# Reading the interface between a minibinder and a peptidase

The target is a peptidase from a Chloroflexota bacterium, possibly just one domain of it.

Target sequence: MLLARHQLDMLFAHAATGSTEVCGILTGRAWPGVVVESVIAARNVHPQPQRHFLLDAATLLQADHAARVRGHTIIGFYHSHPNGLALPSALDHREAWPQLLTVIIAVEQGRPRCLSAWRCADTMLQPEPIEIHAGVMPLAAEA

The starting design is a helical minibinder of 69 residues.

Starting sequence: MKKRFSSFAFLLEFLRRLYKSKNKKELMEKYIERVKEQYDDDDDKELAKALIKLVQELYELVEEENKKR

In silico complex, binder last:
């Protein structure tokens, strides 16, 4: 998963804002490799936001529209773990789906510590490597 | 044995079909029934309510867009 430095900063900034799970949407290109083109913060509308997340409908619609206009797709979702653990929970494993990455931000005492990415393979989440680059890459995003 | 279910994949599938549907209300009702079938236990009742609300809200937002045309 290719991520710009400013996108990493956006993820950490959002994760630092709440004491419960924050969440959002990653849009971009999935082929020939996964490239994150946008990070879109959502509202966590889950009834138990301390350990779970669901994205609000307005943000989901906005992200889908914005991706389609650019010839992109929703490539995955991110959420924070306020317990400081960057590993998928049992629920994260159950929610895993092919072609949807799971991205986790470990937060310890309100401070973001690390980022992990996970790909669904054969009903199991497996580590997805993260590569950080300095800025927006000049890719053929319109194709 | 229940089928594998992802709430995120479910909502994305609904949204994508909703754009193409000629009978959007019927589609919404079918997706609400799928949530009820998936979460028929008391332990999942609050999650099921939240998902049904999201399905209804996506329907309303797409209908609002159609009114602008």
């Amino acid at each position: 998963m290719l991520l710009a430095r400013h996108q990493l900063d956006m993820l950490f900034a959002h994760a630092a804002t709440g004491s419960t799970e924050v969440c959002g949407i990653l849009t971009g290109r999935a082929w020939p490799g996964v490239v994150v083109e946008s990070v879109i913060a959502a509202r966590n509308v889950h009834p138990q936001p301390q350990r779970h997340f669901l994205l609000d409908a307005a943000t989901l619609l906005q992200a889908d529209h914005a991706a389609r206009v650019r010839g992109h797709t929703i490539i995955g979702f991110y959420h924070s773990h306020p317990n400081g653990l960057a590993l998928p929970s049992a629920l994260d494993h159950r929610e895993a789906w092919p072609q949807l990455l799971t991205v986790i931000i470990a937060v310890e005492q309100g401070r973001p510590r690390c980022l992990s990415a996970w790909r669904c393979a054969d009903t199991m989440l497996q580590p997805e490597p993260i590569e950080i680059h300095a800025g927006v890459m000049p890719l053929a995003a319109e194709a | 044995m229940k089928k594998r279910f992802s709430s995120f994949a479910f909502l994305l599938e609904f949204l994508r079909r909703l754009y193409k549907s000629k009978n959007k209300k019927e589609l919404m009702e079918k997706y609400i029934e799928r949530v009820k079938e998936q979460y028929d236990d008391d332990d999942d009742k609050e999650l099921a309510k939240a998902l049904i609300k999201l399905v209804q809200e996506l329907y309303e937002l797409v209908e609002e867009e159609n009114k602008k045309r």

The target's site includes a loop from Phe53 to Asp56, a helix bearing Ala57, Leu60, Leu61, Asp64 and His65, strand residues Ile74 and Phe77, and a patch around Glu95 and Trp97. The binder faces it with its opening loop and its first and third helices.

All structures and binding effects here come from computation, not experiment. Each round makes changes to the binder and compares the result with the best design so far.

## Round 1

Problem: What is the predicted binding consequence of Leu47Asp with Leu54Pro?

Solution: A decline. In the third helix, binder Asp47 gains a hydrogen bond to target His46, but Pro54 gives up leucine's packing against target Val45, Leu54, Asp56 and Ala57. Proline cannot donate a backbone hydrogen bond, so it may also distort the helix.

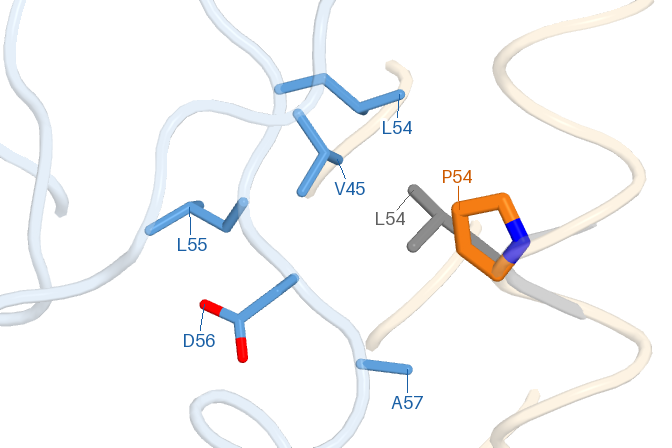
Leu54Pro beside target Val45, Leu54 and Ala57, with the old side chain gray, the new one orange and target residues blue. The close-ups each come from a single predicted structure, whose polar contacts are dashed; the text follows the consensus of the predictions, so the two can differ.

## Round 2

Problem: What do Tyr19Arg and Leu58Ser do to the predicted strength of the complex?

Solution: They weaken it. Binder Tyr19, in the first helix, rests on target Leu61 and hydrogen-bonds to His65. Arginine trades this for a salt bridge with target Asp64, while approaching the similarly charged Arg68. Binder Ser58 only grazes target Ala57, where leucine fits closely. Either change could be responsible.

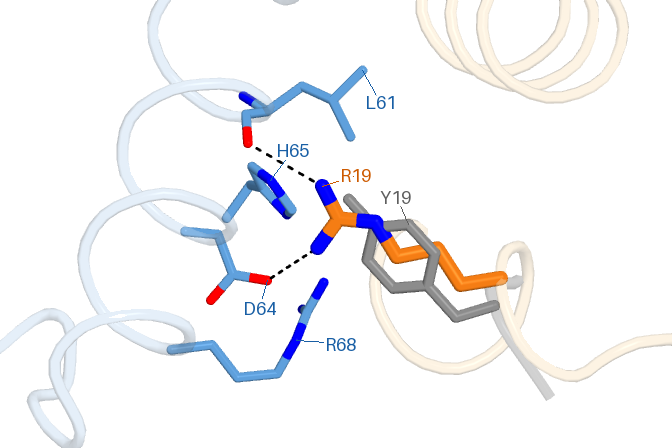
Tyr19Arg with target Leu61, Asp64, His65 and Arg68.

## Round 3

Problem: Can Ser6Tyr, Leu12Ile, Leu15Glu and Leu61Arg be regarded as beneficial for engaging the target?

Solution: No, they are predicted to be very detrimental. No reliable binding arrangement emerges. Binder Leu15 and Leu61 both normally touch target Leu61, so charging both may spoil an oily patch. Ser6's hydrogen bonds to target Glu95 and Leu12's hydrophobic contacts are also at stake.

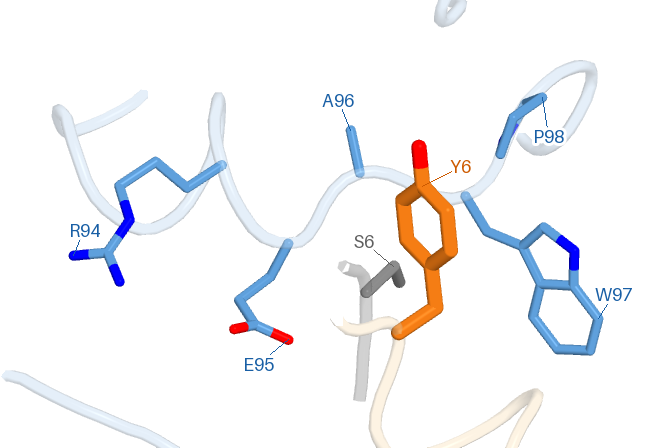
Ser6Tyr with target Glu95, Ala96 and Trp97.

## Round 4

Problem: Any predicted binding penalty from Ala9Pro, Leu11Lys, Leu12Val and Glu65Asp?

Solution: Yes, a large one. Binder Leu12 nestles among target Leu60, Ile74, Phe77 and Leu100, a pocket that the shorter valine hardly reaches. Binder Asp65 loses the hydrogen bond to target His65. Pro9 and Lys11 add contacts, though proline may strain the binder's first helix.

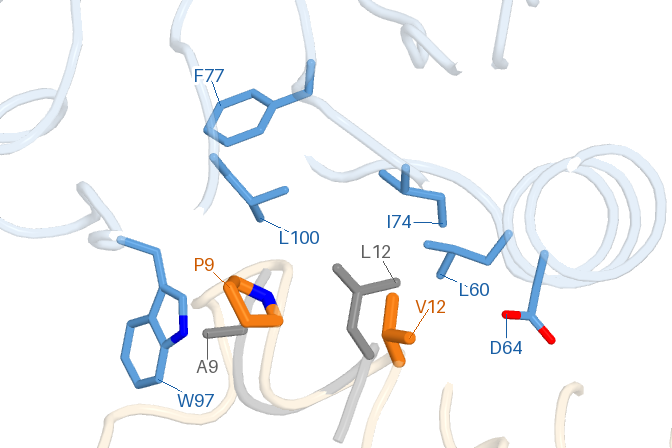
Leu12Val and Ala9Pro with target Leu60, Ile74, Phe77, Trp97 and Leu100.

## Round 5

Problem: What is the predicted binding consequence of Ser6Gln, Ala9Phe, Leu54Asn and Leu61Ile?

Solution: A steep decline. Binder Gln6 loses serine's hydrogen bonds to target Glu95, and Ile61 loses target Ala57, while Asn54 swaps some packing for bonds to the target backbone. Binder Phe9 reaches target Leu100 as Leu12 loses most of its pocket, suggesting that the ring crowds its neighbor.

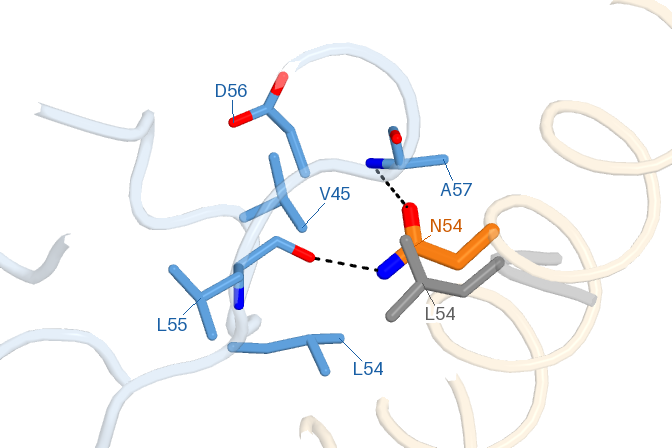
Leu54Asn with target Val45, Leu55, Asp56 and Ala57.

## Round 6

Problem: What do Phe5Met and Phe8Thr do to the predicted strength of the complex?

Solution: Nothing notable. Binder Phe8, early in the first helix, contacts target Phe53, Leu54, Leu55, Phe77 and Glu95, whereas threonine keeps only Phe77. In the binder's opening loop, Met5 settles against target Trp97. Either the ring at position 8 is dispensable or gains elsewhere offset its loss.

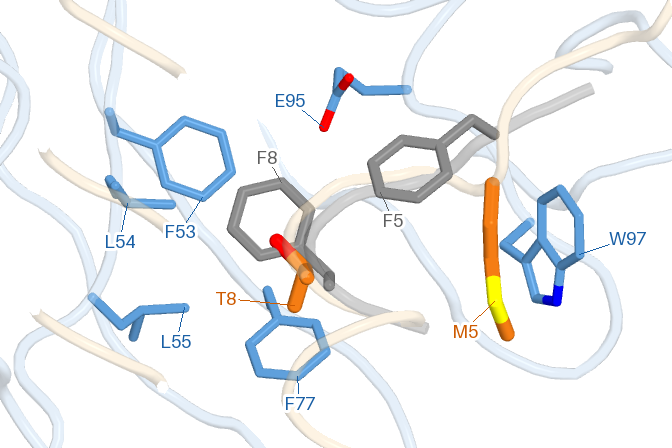
Phe8Thr and Phe5Met with target Phe53, Leu55, Phe77 and Trp97.

## Round 7

Problem: Can Phe8Val and Ala9Met be regarded as beneficial for engaging the target?

Solution: No, they are predicted to be inconsequential. Binder Val8 also retains only target Phe77. Flexible Met9 keeps alanine's contact with target Trp97 and adds Leu100, which binder Leu12 loses. Again, the ring at position 8 appears replaceable.

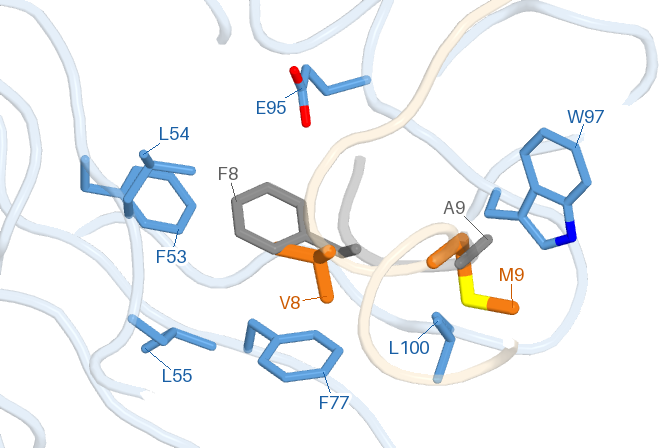
Phe8Val and Ala9Met with target Phe77, Trp97 and Leu100.

## Round 8

Problem: Any predicted binding penalty from Phe8Ile and Leu61Met?

Solution: None to speak of, and no bonus either. Binder Ile8 touches target Phe53 and Phe77, and its backbone bonds to Glu95. Binder Met61 preserves leucine's contacts with target Ala57, Ala58 and Leu61, as expected of a similarly sized hydrophobic side chain.

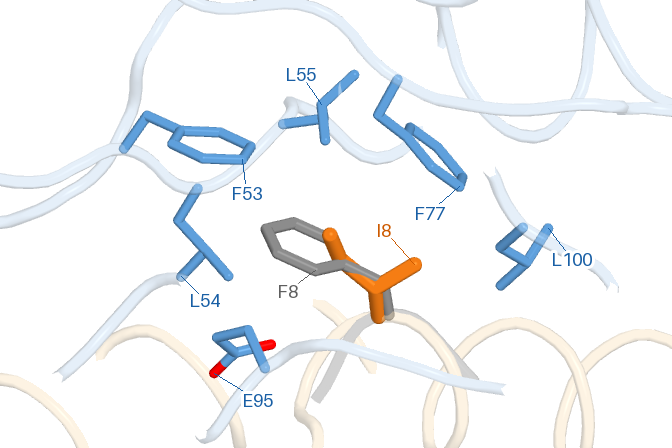
Phe8Ile with target Phe53, Phe77 and Glu95.

## Round 9

Problem: What is the predicted binding consequence of Leu12Val, Arg16Glu, Leu51Tyr and Leu61Pro?

Solution: A severe decline, with no dependable placement on the target. Binder Glu16 would remove a like-charge pairing with target Arg68. However, Val12 probably underfills its pocket, Pro61 may kink the third helix, and Tyr51 puts a bulky ring where leucine meets target Leu54.

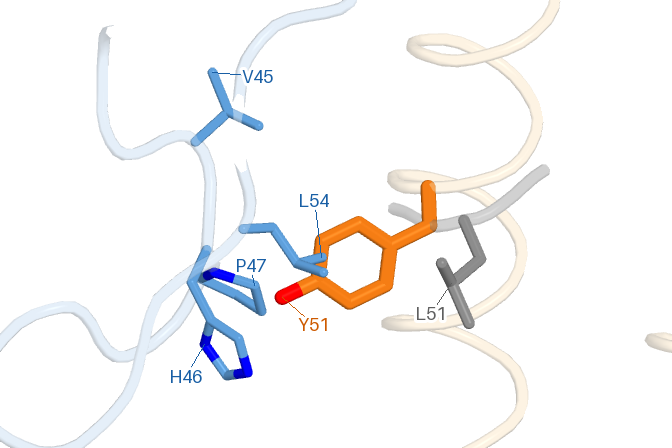
Leu51Tyr, laid onto the earlier design's pose, with target Val45, His46, Pro47 and Leu54.

## Round 10

Problem: What do Leu15Tyr and Glu46Asp do to the predicted strength of the complex?

Solution: They weaken it greatly. Binder Tyr15 still meets target Leu61 and Asp64, and Asp46 still meets target Pro47, but binder Tyr19 loses target Leu61. The contacts explain little of so large a drop, although a ring at position 15 may be too bulky.

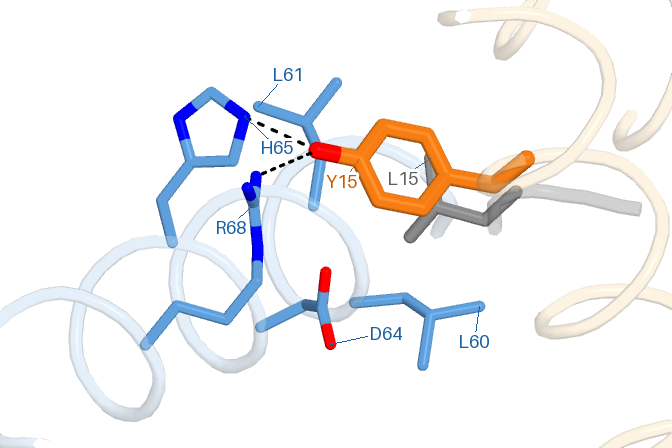
Leu15Tyr with target Leu60, Leu61, Asp64 and His65.

## Round 11

Problem: Can Leu15Phe and Glu57Pro be regarded as beneficial for engaging the target?

Solution: No, they are predicted to be highly detrimental, and the binder's position becomes uncertain. Phe15 again presents a ring to the target helix. Binder Glu57 only brushes target Ala57, but proline there may disrupt the third helix. The two effects cannot be separated.

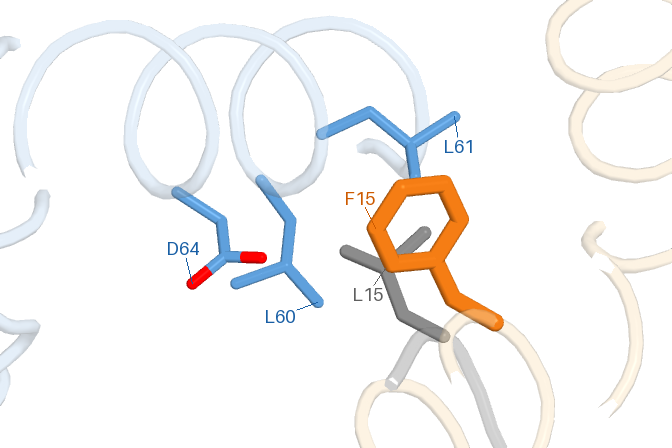
Leu15Phe with target Leu60, Leu61 and Asp64.

## Round 12

Problem: Any predicted binding penalty from Ser6Gly and Phe8Asn?

Solution: None; it's a bonus, and this becomes the best design so far. Binder Asn8 keeps contact with target Phe53, Leu54, Leu55 and Phe77 while hydrogen-bonding to the backbone of Leu55. Its amide may satisfy a polar group that threonine, valine and isoleucine leave unpaired.

Binder Gly6 gives up serine's bonds to target Glu95 but may let the loop relax. Binder Phe5 now packs against target Trp97, Leu15 reaches Leu60, and Arg16 bonds to Thr73. Neither change is tested alone, so both share the credit.

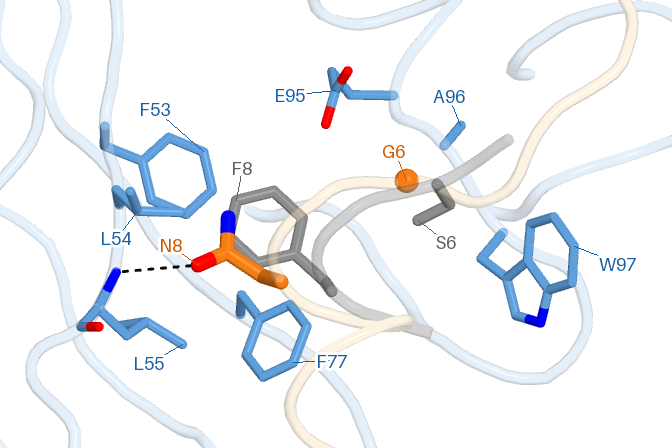
Phe8Asn and Ser6Gly with target Phe53, Leu55, Phe77 and Glu95.

## Round 13

Problem: What is the predicted binding consequence of Phe5Leu, Leu15Phe, Leu47Phe and Glu65Pro?

Solution: A sharp decline. Binder Phe15 loses target Leu60, and Pro65 abandons target His65. Binder Leu5 keeps target Trp97, while Phe47 gains target Leu54 as binder Leu51 loses it. A ring at position 15 again accompanies a large drop, though the helical proline is also suspect.

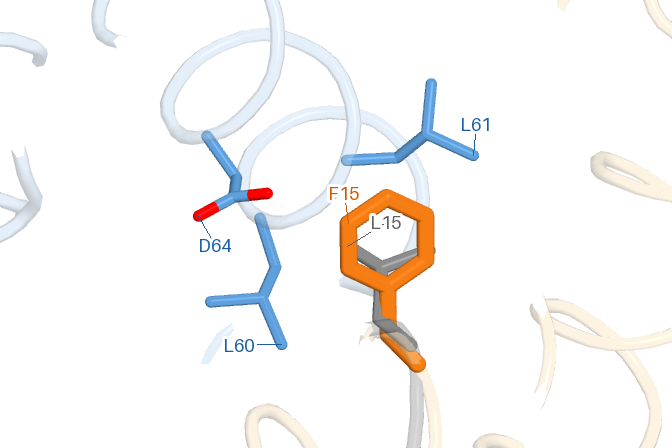
Leu15Phe with target Leu60, Leu61 and Asp64.

## Round 14

Problem: What do Val55Leu and Asn66Leu do to the predicted strength of the complex?

Solution: Nothing notable, so neither is kept. Both positions lie in the binder's third helix and make no lasting contact with the target before or after. Leucine suits helices, but here it finds no target surface to cover.

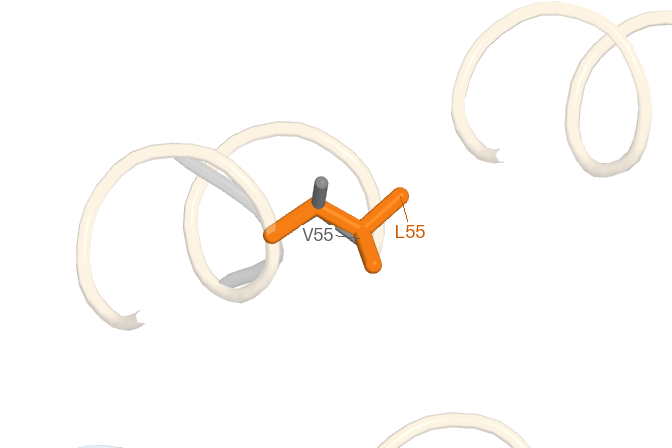
Val55Leu, with no target residue near enough to draw.

## Round 15

Problem: Can Leu51Phe and Leu58Val be regarded as beneficial for engaging the target?

Solution: No, they are predicted to be detrimental. Binder Phe51 makes only glancing contact with target Leu54, where leucine packs well. Binder Val58 keeps target Ala57 and adds Leu61, but valine is less comfortable in helices. Farther away, binder Ser7 loses its bonds to target Glu95 and Phe5 loses Trp97, suggesting a shifted fit.

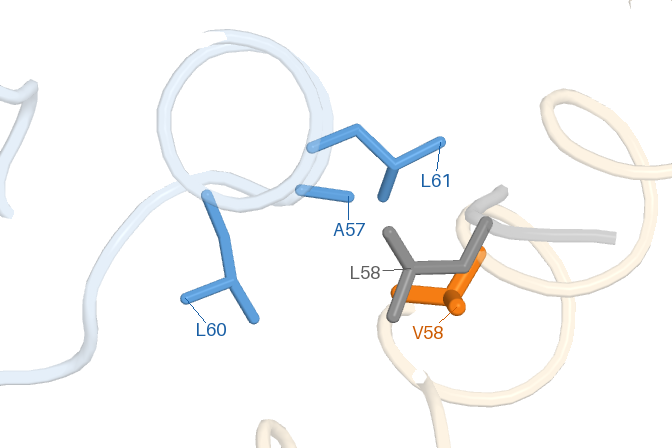
Leu58Val with target Ala57, Leu60 and Leu61.

## Round 16

Problem: Any predicted binding penalty from Phe5Met, Asp44Glu, Asn66Leu and Arg69Gln?

Solution: None; it's a bonus, and all four join the best design so far. Binder Met5 lies against target Trp97, as phenylalanine does, and the other three have no persistent target contacts. The contacts do not explain the gain. Phe5Met and Asn66Leu each appear earlier in neutral pairs, so neither can be singled out.

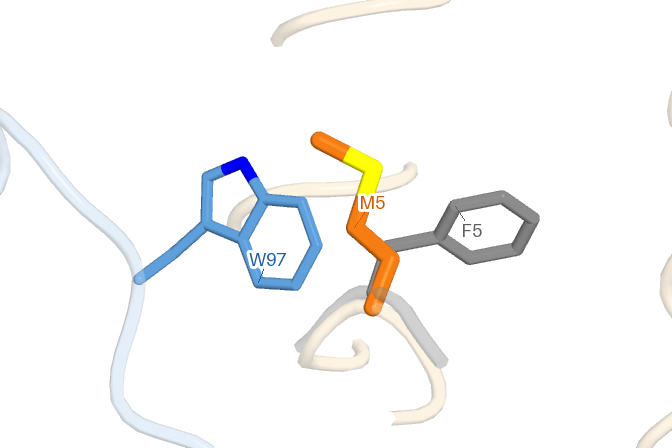
Phe5Met with target Trp97.

## Round 17

Problem: What is the predicted binding consequence of Ser7Ala, Leu11Ala, Leu54Ala and Glu65Leu?

Solution: Essentially none. Binder Ala7 keeps the backbone bond to target Glu95, and Arg4 gains a salt bridge there. Binder Leu65 touches target His65 without glutamate's hydrogen bond, and Ala11 replaces a marginal contact. Ala54 sheds nearly all of leucine's packing, so lost packing alone probably does not explain rounds 1 and 5.

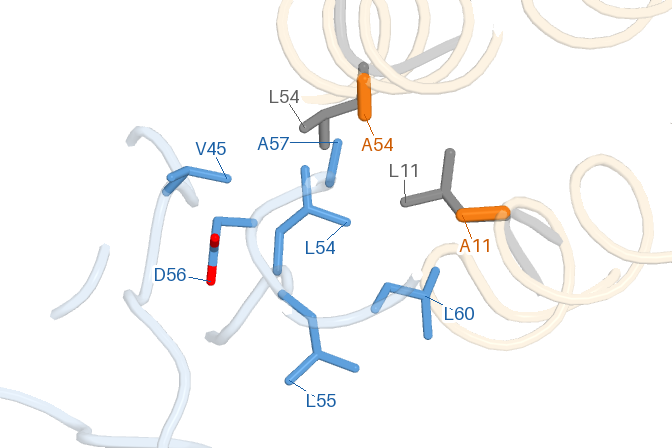
Leu54Ala and Leu11Ala with target Val45, Leu54, Ala57 and Leu60.

## Round 18

Problem: What do Arg34Tyr, Leu47Ala, Leu54Glu and Leu61Lys do to the predicted strength of the complex?

Solution: Nothing notable. Binder position 34 stays clear of the target, and Ala47 loosens its contact with target His46. Binder Glu54 touches target Val45 and Leu54 and bonds to Ala57's backbone, while Lys61 lies against target Ala58 and Leu61. Their carbon stems probably stand in for leucine, so charge at position 61 need not explain round 3.

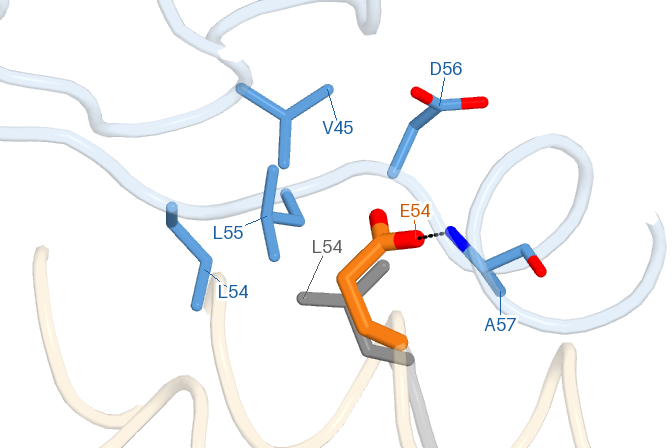
Leu54Glu with target Val45, Leu54 and Ala57.

## The resulting design

The best design overall comes from round 16. It carries Phe5Met, Ser6Gly, Phe8Asn, Asp44Glu, Asn66Leu and Arg69Gln, and is predicted to bind far better than the starting design, with a confidently modelled interface.

Final sequence: MKKRMGSNAFLLEFLRRLYKSKNKKELMEKYIERVKEQYDDDDEKELAKALIKLVQELYELVEEELKKQ

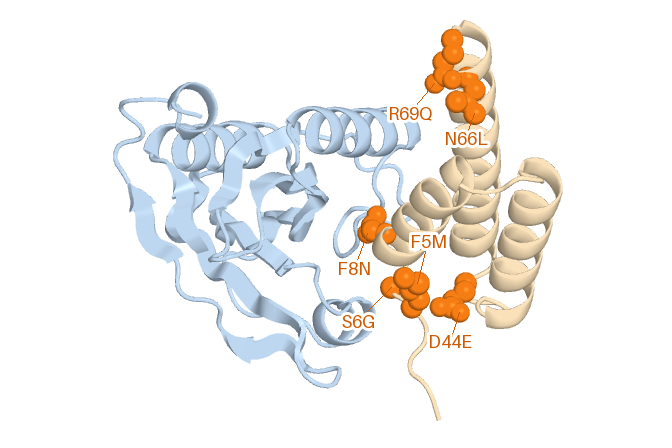
The final complex, with the target pale blue, the binder pale orange and side chains that differ from the start as orange spheres.

## What this target wants

The predictions favor an interface centered on the binder's first helix. Leu12 meets target Ile74 and Leu100, and Leu15 meets target Leu60, Leu61 and Asp64. Every variant replacing either leucine fares far worse, though always alongside other changes.

Around that core, they favor Asn8 paired with Gly6. In the final model, the asparagine bonds to the backbone of target Phe53 and Leu55. Binder Met5 and Ala9 cover target Trp97, the backbone at position 7 bonds to Glu95, Arg16 pairs with Asp64 and Thr73, and Tyr19 bonds to His65.

In the binder's third helix, the predictions favor keeping Leu51 and Leu58 against target Leu54 and Ala57. Other positions are more forgiving: 54 accepts alanine or glutamate, 61 accepts methionine or lysine, and 65 accepts leucine.

They argue against proline in the contacting helices, rings at binder positions 9, 15 and 51, larger side chains at 6, and valine or isoleucine at 12. Each warning rests on combined changes and remains an inference.